How does a small helical protein grip a surface where greasy side chains lie among charges and exposed backbone? It has to cover the nonpolar patches while offering partners to any polar groups it shields from water. The target here is a Nudix hydrolase domain-containing protein from Streptomyces, and the binder has 80 residues. None of these binders has been made or tested, so every structure and outcome is a computed prediction.

Target sequence: MRRRVSAYAVVTRRDALLLTRLSAASPVFTPGLWHLPGGGIDPGEQPVEALARELAEETGLTLTGARLLDARTYAARRNGIDWHLVGLFYAVEVAPGTPVVVEAEGSTAAVAWRPRSGLTGAELSPAAADALTLLAHPAR

Starting binder: GSEEADARVREEFGDEFETFRELTRYAVRIRLEFYQAGNLRAVEIVLHTLFPEEGDREVVRRALAPAVREAAAARRRAGQ

The predicted pose of the binder on its target:
Amino acid sequence: MRRRVSAYAVVTRRDALLLTRLSAASPVFTPGLWHLPGGGIDPGEQPVEALARELAEETGLTLTGARLLDARTYAARRNGIDWHLVGLFYAVEVAPGTPVVVEAEGSTAAVAWRPRSGLTGAELSPAAADALTLLAHPAR
Amino acid sequence: GSEEADARVREEFGDEFETFRELTRYAVRIRLEFYQAGNLRAVEIVLHTLFPEEGDREVVRRALAPAVREAAAARRRAGQ
């Protein structure tokens, strides 16, 4: 059993959500699924620091603001490893720019603004599916 | 004791943390934003994920107590 705390960025533009497609290098969730920008919080980082670093690495975008939305837990199994992780979901603001994959050999194969109406649960990681739920049913 | 807690940490986090103290510092540092926002549910979710053993969680809650007291005071100021 491996344990991790990850911070995930929920970045919206009109009706689109910023998503990253997982590459074969993904350690936790199935390659090919659309996932959220973000990742594990390194020792010595606060969640917002991890979000800024991961956004830059995965999408090339600059974080300008963040607010905690929710915390959820996930269990996953990949390559014989069982994972138990916390996803911390943040509403994130970004500076203007076009998202691009920065690290060619990283866990991100693609990045795109995806219209929310065109997304199906089968193509999403559990965390990305939860982000859609949070956007549809904001906490009161 | 503390040797047993360190062994649990190495088993679950060995490539990132070697001691219970290191993992506790990580947990405390992550939580600063949660306390400012008053989101104590997120605090407990993180504690249960990082520290599966109840005794370990009790030690960590003591380390978090200053931030918890600050959050409670802020809610009292807002709750009138």

Each candidate is made from the best design so far and compared with it. Mutations always refer to the binder.

Q: What would you expect E12L and R29I to do to binding?

A: Probably weaken it greatly. The binder's E12, in helix 1, forms a salt bridge with target R3. Its R29, in helix 2, forms another with target E49 and hydrogen-bonds to the target's G44 backbone. Nonpolar side chains can do none of this, and no reliable bound structure emerges.

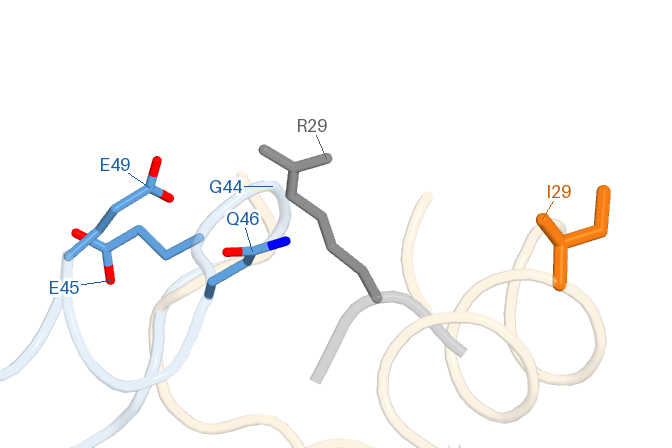
R29I is overlaid on the earlier pose near target G44, E45, Q46 and E49, with the old side chain gray, the new one orange and target residues blue. In every panel, a dashed line is a polar contact in that particular model; the description keeps to bonds found in a majority of the models.

Q: What consequence do Y26E and E33Y have for binding?

A: Predicted binding becomes much weaker. In helix 2, Y26 covers target I41, D42 and P43 and hydrogen-bonds to the I41 backbone, while E33 hydrogen-bonds to target Y90. The new placement is uncertain, but glutamate near the acidic D42 or a bulky ring near Y90 could fit poorly.

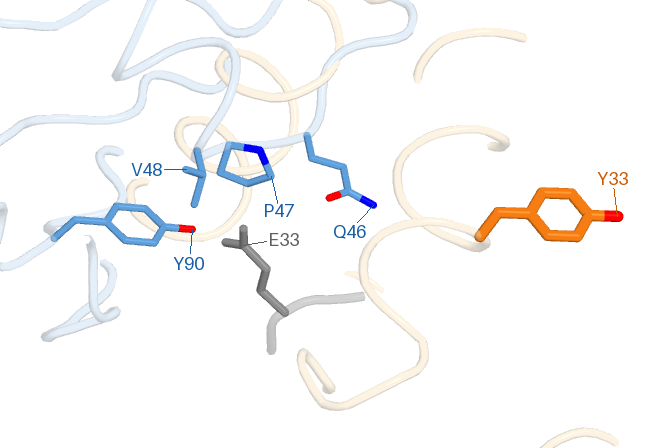
E33Y is overlaid on the earlier pose beside target Q46, P47, V48 and Y90.

Q: True or false: the candidate with R8E and N39G binds less tightly.

A: True, and by a wide predicted margin. The binder's R8, in helix 1, has no lasting target contact, and its loop residue N39 rests against target L68. Glycine removes that side chain and may loosen the loop, though the contacts hardly explain so large a loss.

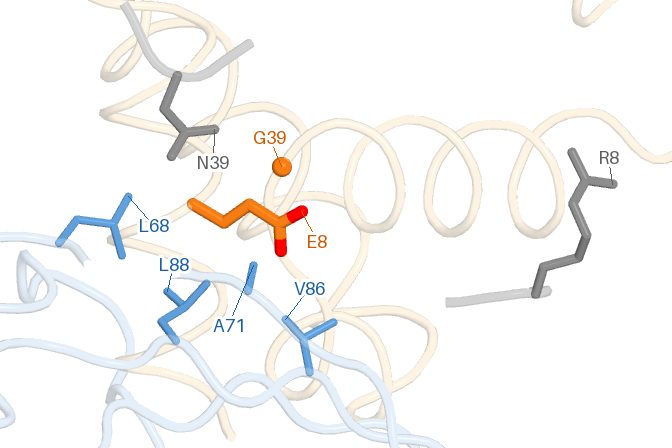
N39G and R8E are overlaid on the earlier pose, with target L68, A71, V86 and L88.

Q: Do I30V and T49L make the binder stickier?

A: No, far less sticky in the prediction. I30, in helix 2, nestles among target V5, I41 and P47. T49, in helix 3, lies against target L85 and V86, with a backbone hydrogen bond to target R3. Valine might leave a gap and leucine might crowd the strands, but the model gives no trustworthy pose to check.

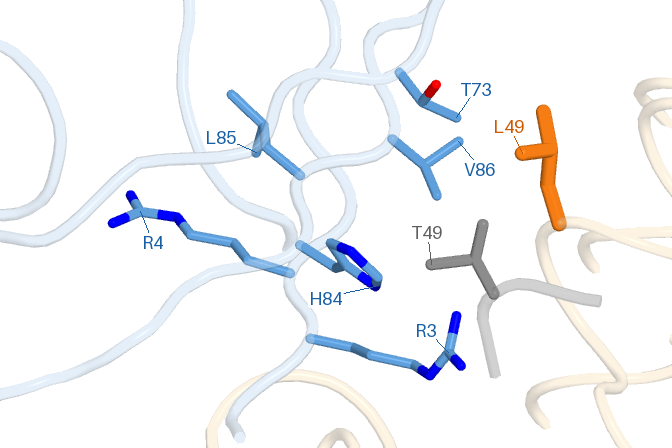
T49L is shown with target R3, R4, T73, H84, L85 and V86.

Q: Do F13D and F17Y hurt binding?

A: Yes, the predicted damage is large. The binder's F13, in helix 1, leans on target R3, and F17, in the following loop, on target P43. Aspartate could pair with arginine but lacks the ring's broad face, while tyrosine adds a hydroxyl that may find no partner. Either might be responsible.

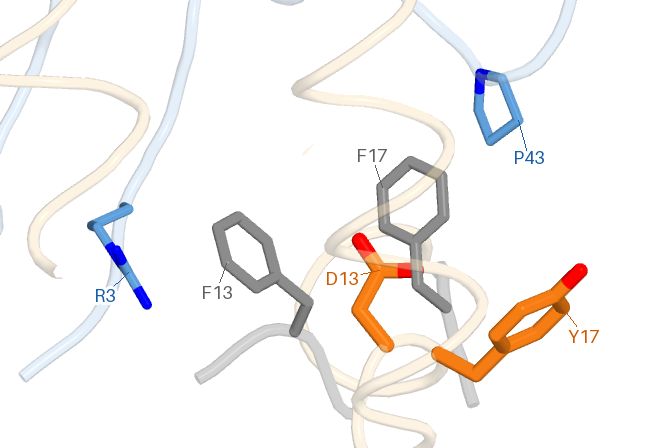
F13D and F17Y are shown with target R3 and P43.

Q: What would you expect F34I and T49V to do to binding?

A: Probably strengthen it, and both are carried forward. In helix 2, I34 keeps the phenylalanine's contacts with target L68 and L88. V49 sits against target H84 and V86, although the contact with L85 and the backbone bond to R3 are not seen in this model. Valine has threonine's shape with a methyl replacing the hydroxyl, which plausibly suits this greasy spot. The gain belongs to the pair.

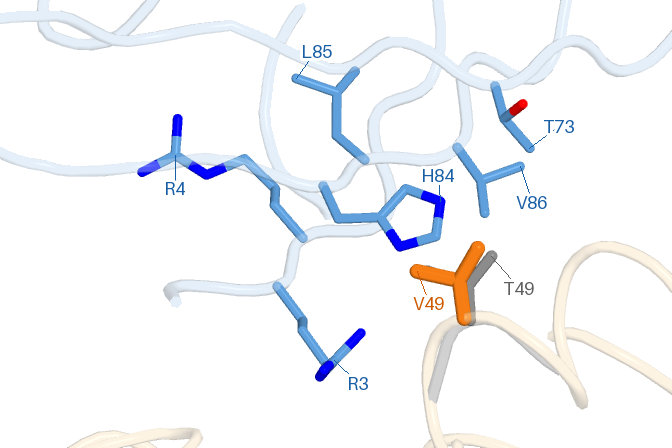
T49V is shown with target R3, R4, T73, H84, L85 and V86.

Q: What consequence do A42Q and V49L have?

A: Modelled binding becomes much weaker, with no convincing complex. In helix 3, A42 only grazes target A71, and V49 meets target H84 and V86. Both replacements are larger. Leucine at 49 has now appeared in two steep losses, suggesting limited room, though it never comes alone.

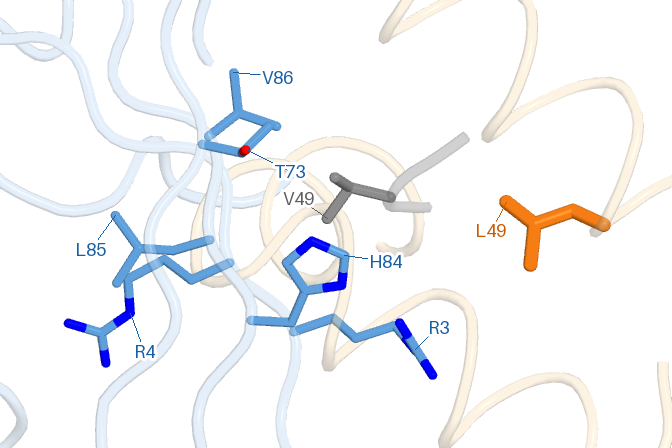
V49L is overlaid on the earlier pose beside target R3, R4, T73, H84, L85 and V86.

Q: True or false: F17Y with I30R gives looser binding.

A: True, it is predicted to be far looser. The binder again gains a hydroxyl near target P43, while arginine brings a long, charged side chain to the nonpolar cluster of target V5, I41 and P47. Burying that charge would be costly, but F17Y may contribute too.

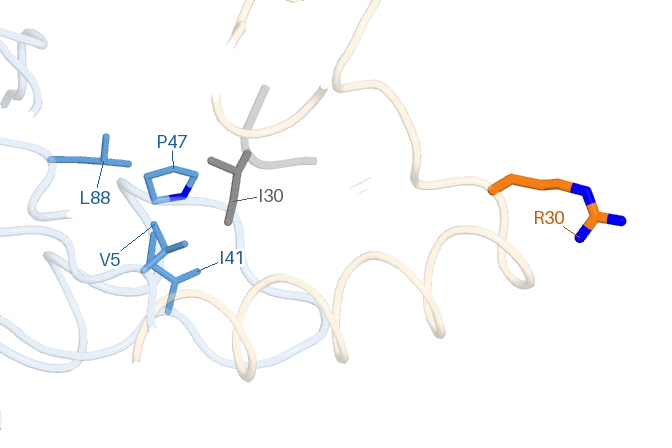
I30R is overlaid on the earlier pose among target V5, I41, P47 and L88.

Q: Do E12G and E33N make the binder stickier?

A: No, it is expected to be much less sticky. Glycine gives up the salt bridge with target R3 and tends to destabilize helices. E33 lies along target P47 and V48 to reach Y90, a distance the shorter asparagine may not span. The resulting pose is too uncertain to say.

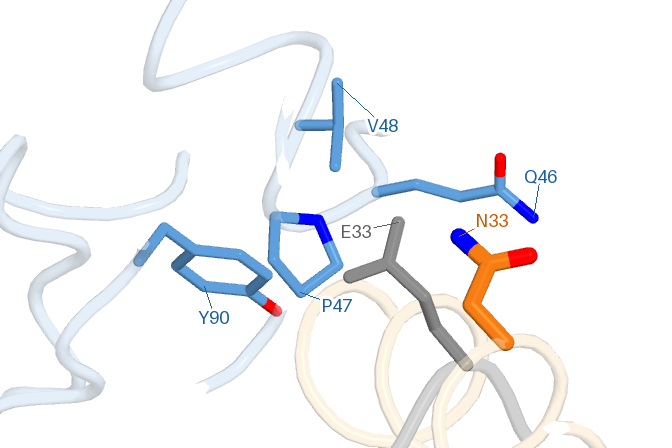
E33N is overlaid on the earlier pose beside target Q46, P47, V48 and Y90.

Q: Do A37L and V49Y hurt binding?

A: Yes, severely, according to the model. The binder's A37, in helix 2, touches target L68, which would seem a reasonable neighbor for leucine. Tyrosine at 49, against target H84 and V86, fits the suspicion that bulk is unwelcome there, though the two effects cannot be separated.

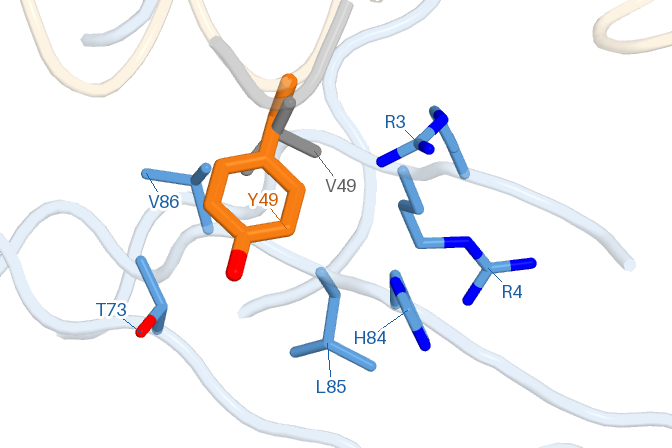
V49Y is shown with target R3, R4, T73, H84, L85 and V86.

Q: What would you expect E12H and A37Q to do to binding?

A: Probably strengthen it, so both are kept. H12 gives up the salt bridge but rests on target R3, hydrogen-bonds to the target's M1 backbone and makes a backbone-to-backbone bond with R3. Q37 keeps the contact with target L68 and adds a hydrogen bond to its backbone. The binder's E33 also settles against target Y90. Satisfying exposed backbone may be the common benefit.

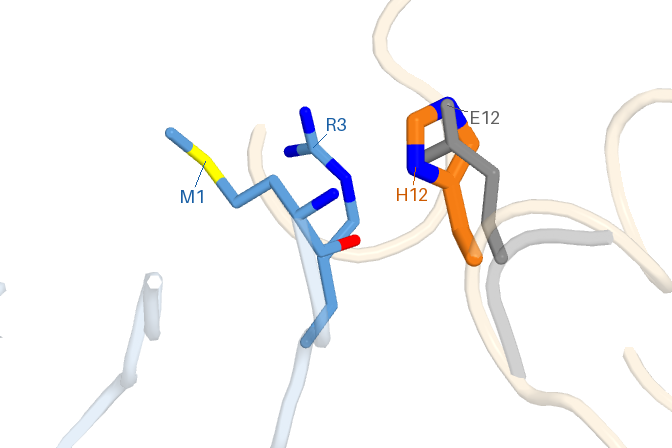
E12H is shown with target M1 and R3.

Q: What consequence do F13Y and Y26M have?

A: Computed binding becomes far weaker. F13Y adds a hydroxyl to the ring lying on target R3. Y26M removes both the ring covering target I41 to P43 and the hydroxyl available to bond with that backbone. The second looks more disruptive, but no dependable pose confirms it.

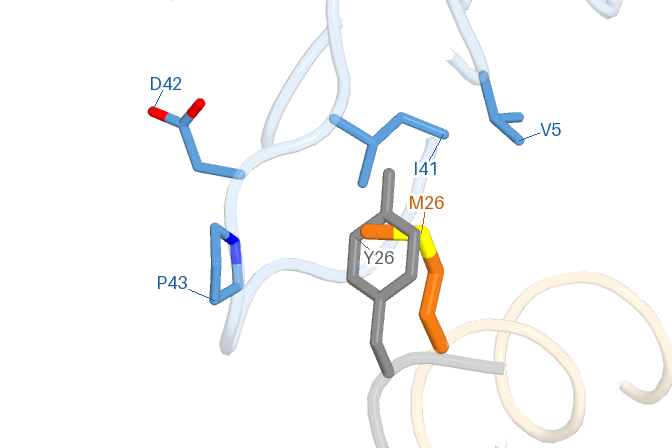
Y26M is shown with target V5, I41, D42 and P43.

Q: True or false: the candidate with F13V and F17H binds less tightly.

A: True, much less tightly in the prediction. Valine offers target R3 less surface, and histidine offers target P43 a smaller, more polar ring. Phenylalanine appears to suit both positions, although every replacement has come with another mutation.

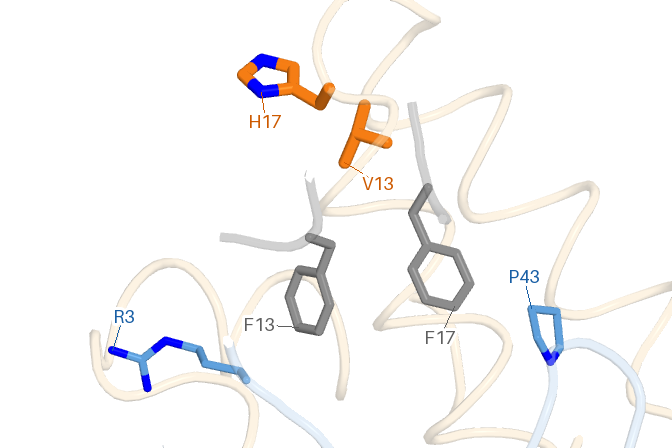
F17H and F13V are overlaid on the earlier pose beside target R3 and P43.

Q: Do T24I and L32H make the binder stickier?

A: Yes, it is predicted to be stickier, and both stay. Neither of these helix 2 positions had a stable target contact, and I24 still has none. H32 just brushes target Q46, while neighboring E33 gains a hydrogen bond to the target's V48 backbone. The benefit may be indirect, through how the helix sits.

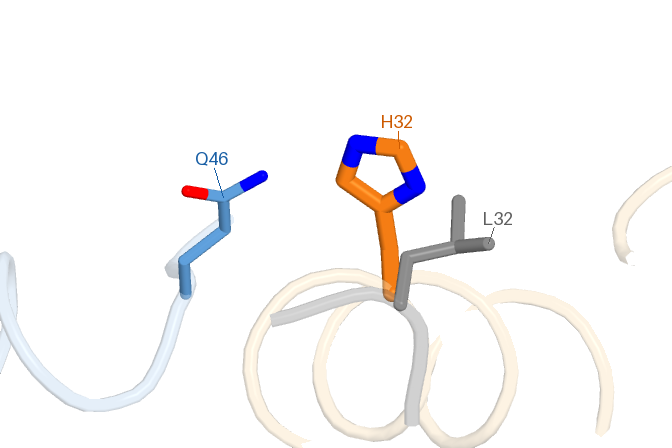
L32H is shown with target Q46.

Q: Do E16Q and R21E hurt binding?

A: No, predicted binding is essentially unchanged, and neither is kept. The binder's loop residue 16 goes from skimming target P43 to resting on it, while position 21, in helix 2, stays clear of the target. That extra contact brings no evident gain.

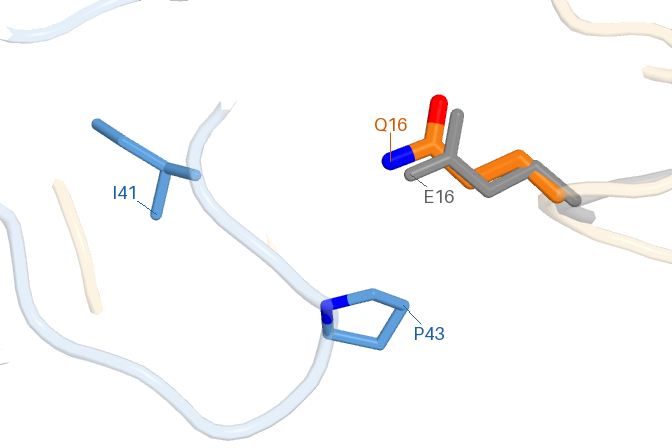
E16Q is shown with target I41 and P43.

Q: What would you expect F20P and H32L to do to binding?

A: Probably weaken it sharply. Position 20 has no persistent target contact before or after, but proline may distort helix 2. Restoring leucine at 32 loses the light touch on target Q46, and the binder's E33 loses both its packing and its backbone hydrogen bond with target V48. Either mutation could have shifted the helix.

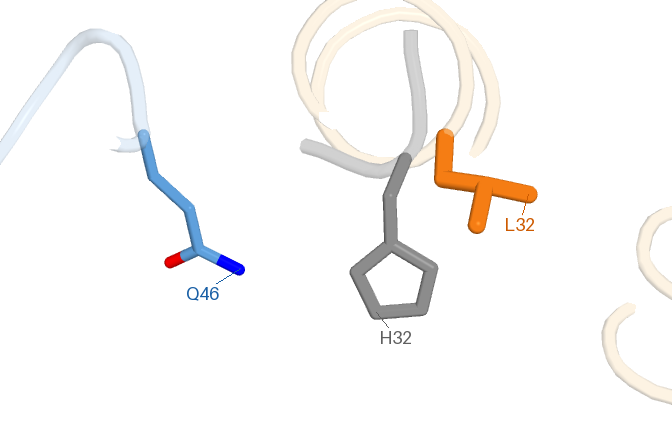
H32L is shown with target Q46.

The best design overall carries E12H, T24I, L32H, F34I, A37Q and T49V. It is predicted to bind far better than the start, with a confidently modelled interface.

Final binder: GSEEADARVREHFGDEFETFRELIRYAVRIRHEIYQQGNLRAVEIVLHVLFPEEGDREVVRRALAPAVREAAAARRRAGQ

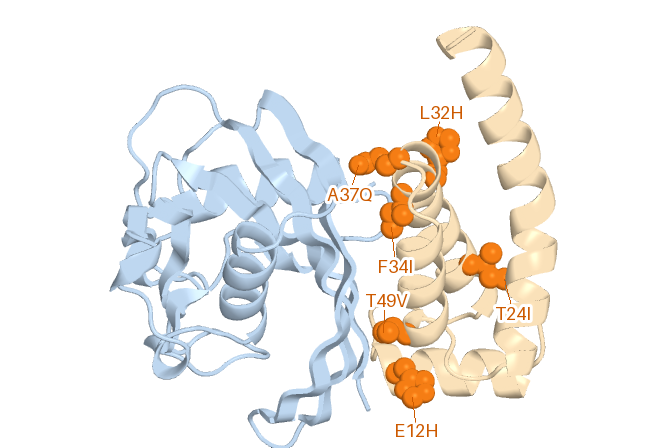
The final complex shows the target in pale blue, the binder in pale orange and the changed side chains as orange spheres.

What does this target want? Since the mutations came in pairs, preferences at single positions remain inferences. The predictions favor a nonpolar center, with binder I30 and L50 on target V5, I34 on target L68 and L88, and I45 and a compact V49 on target V86. Toward the edge, they favor phenylalanines at binder positions 13 and 17, against target R3 and P43.

They also favor polar side chains that reach the target's backbone: H12 to target M1, Y26 to I41, R29 to G44, Q37 to L68, and E33 to V48 as well as to the Y90 side chain. The binder's R41 pairs with target D70, and H32 sits at the rim near target Q46. The predictions argue against bulk at binder position 49, a charge or smaller side chain at 30, replacing the rings at 13, 17 and 26, stripping away polar partners, and putting glycine or proline into the helices.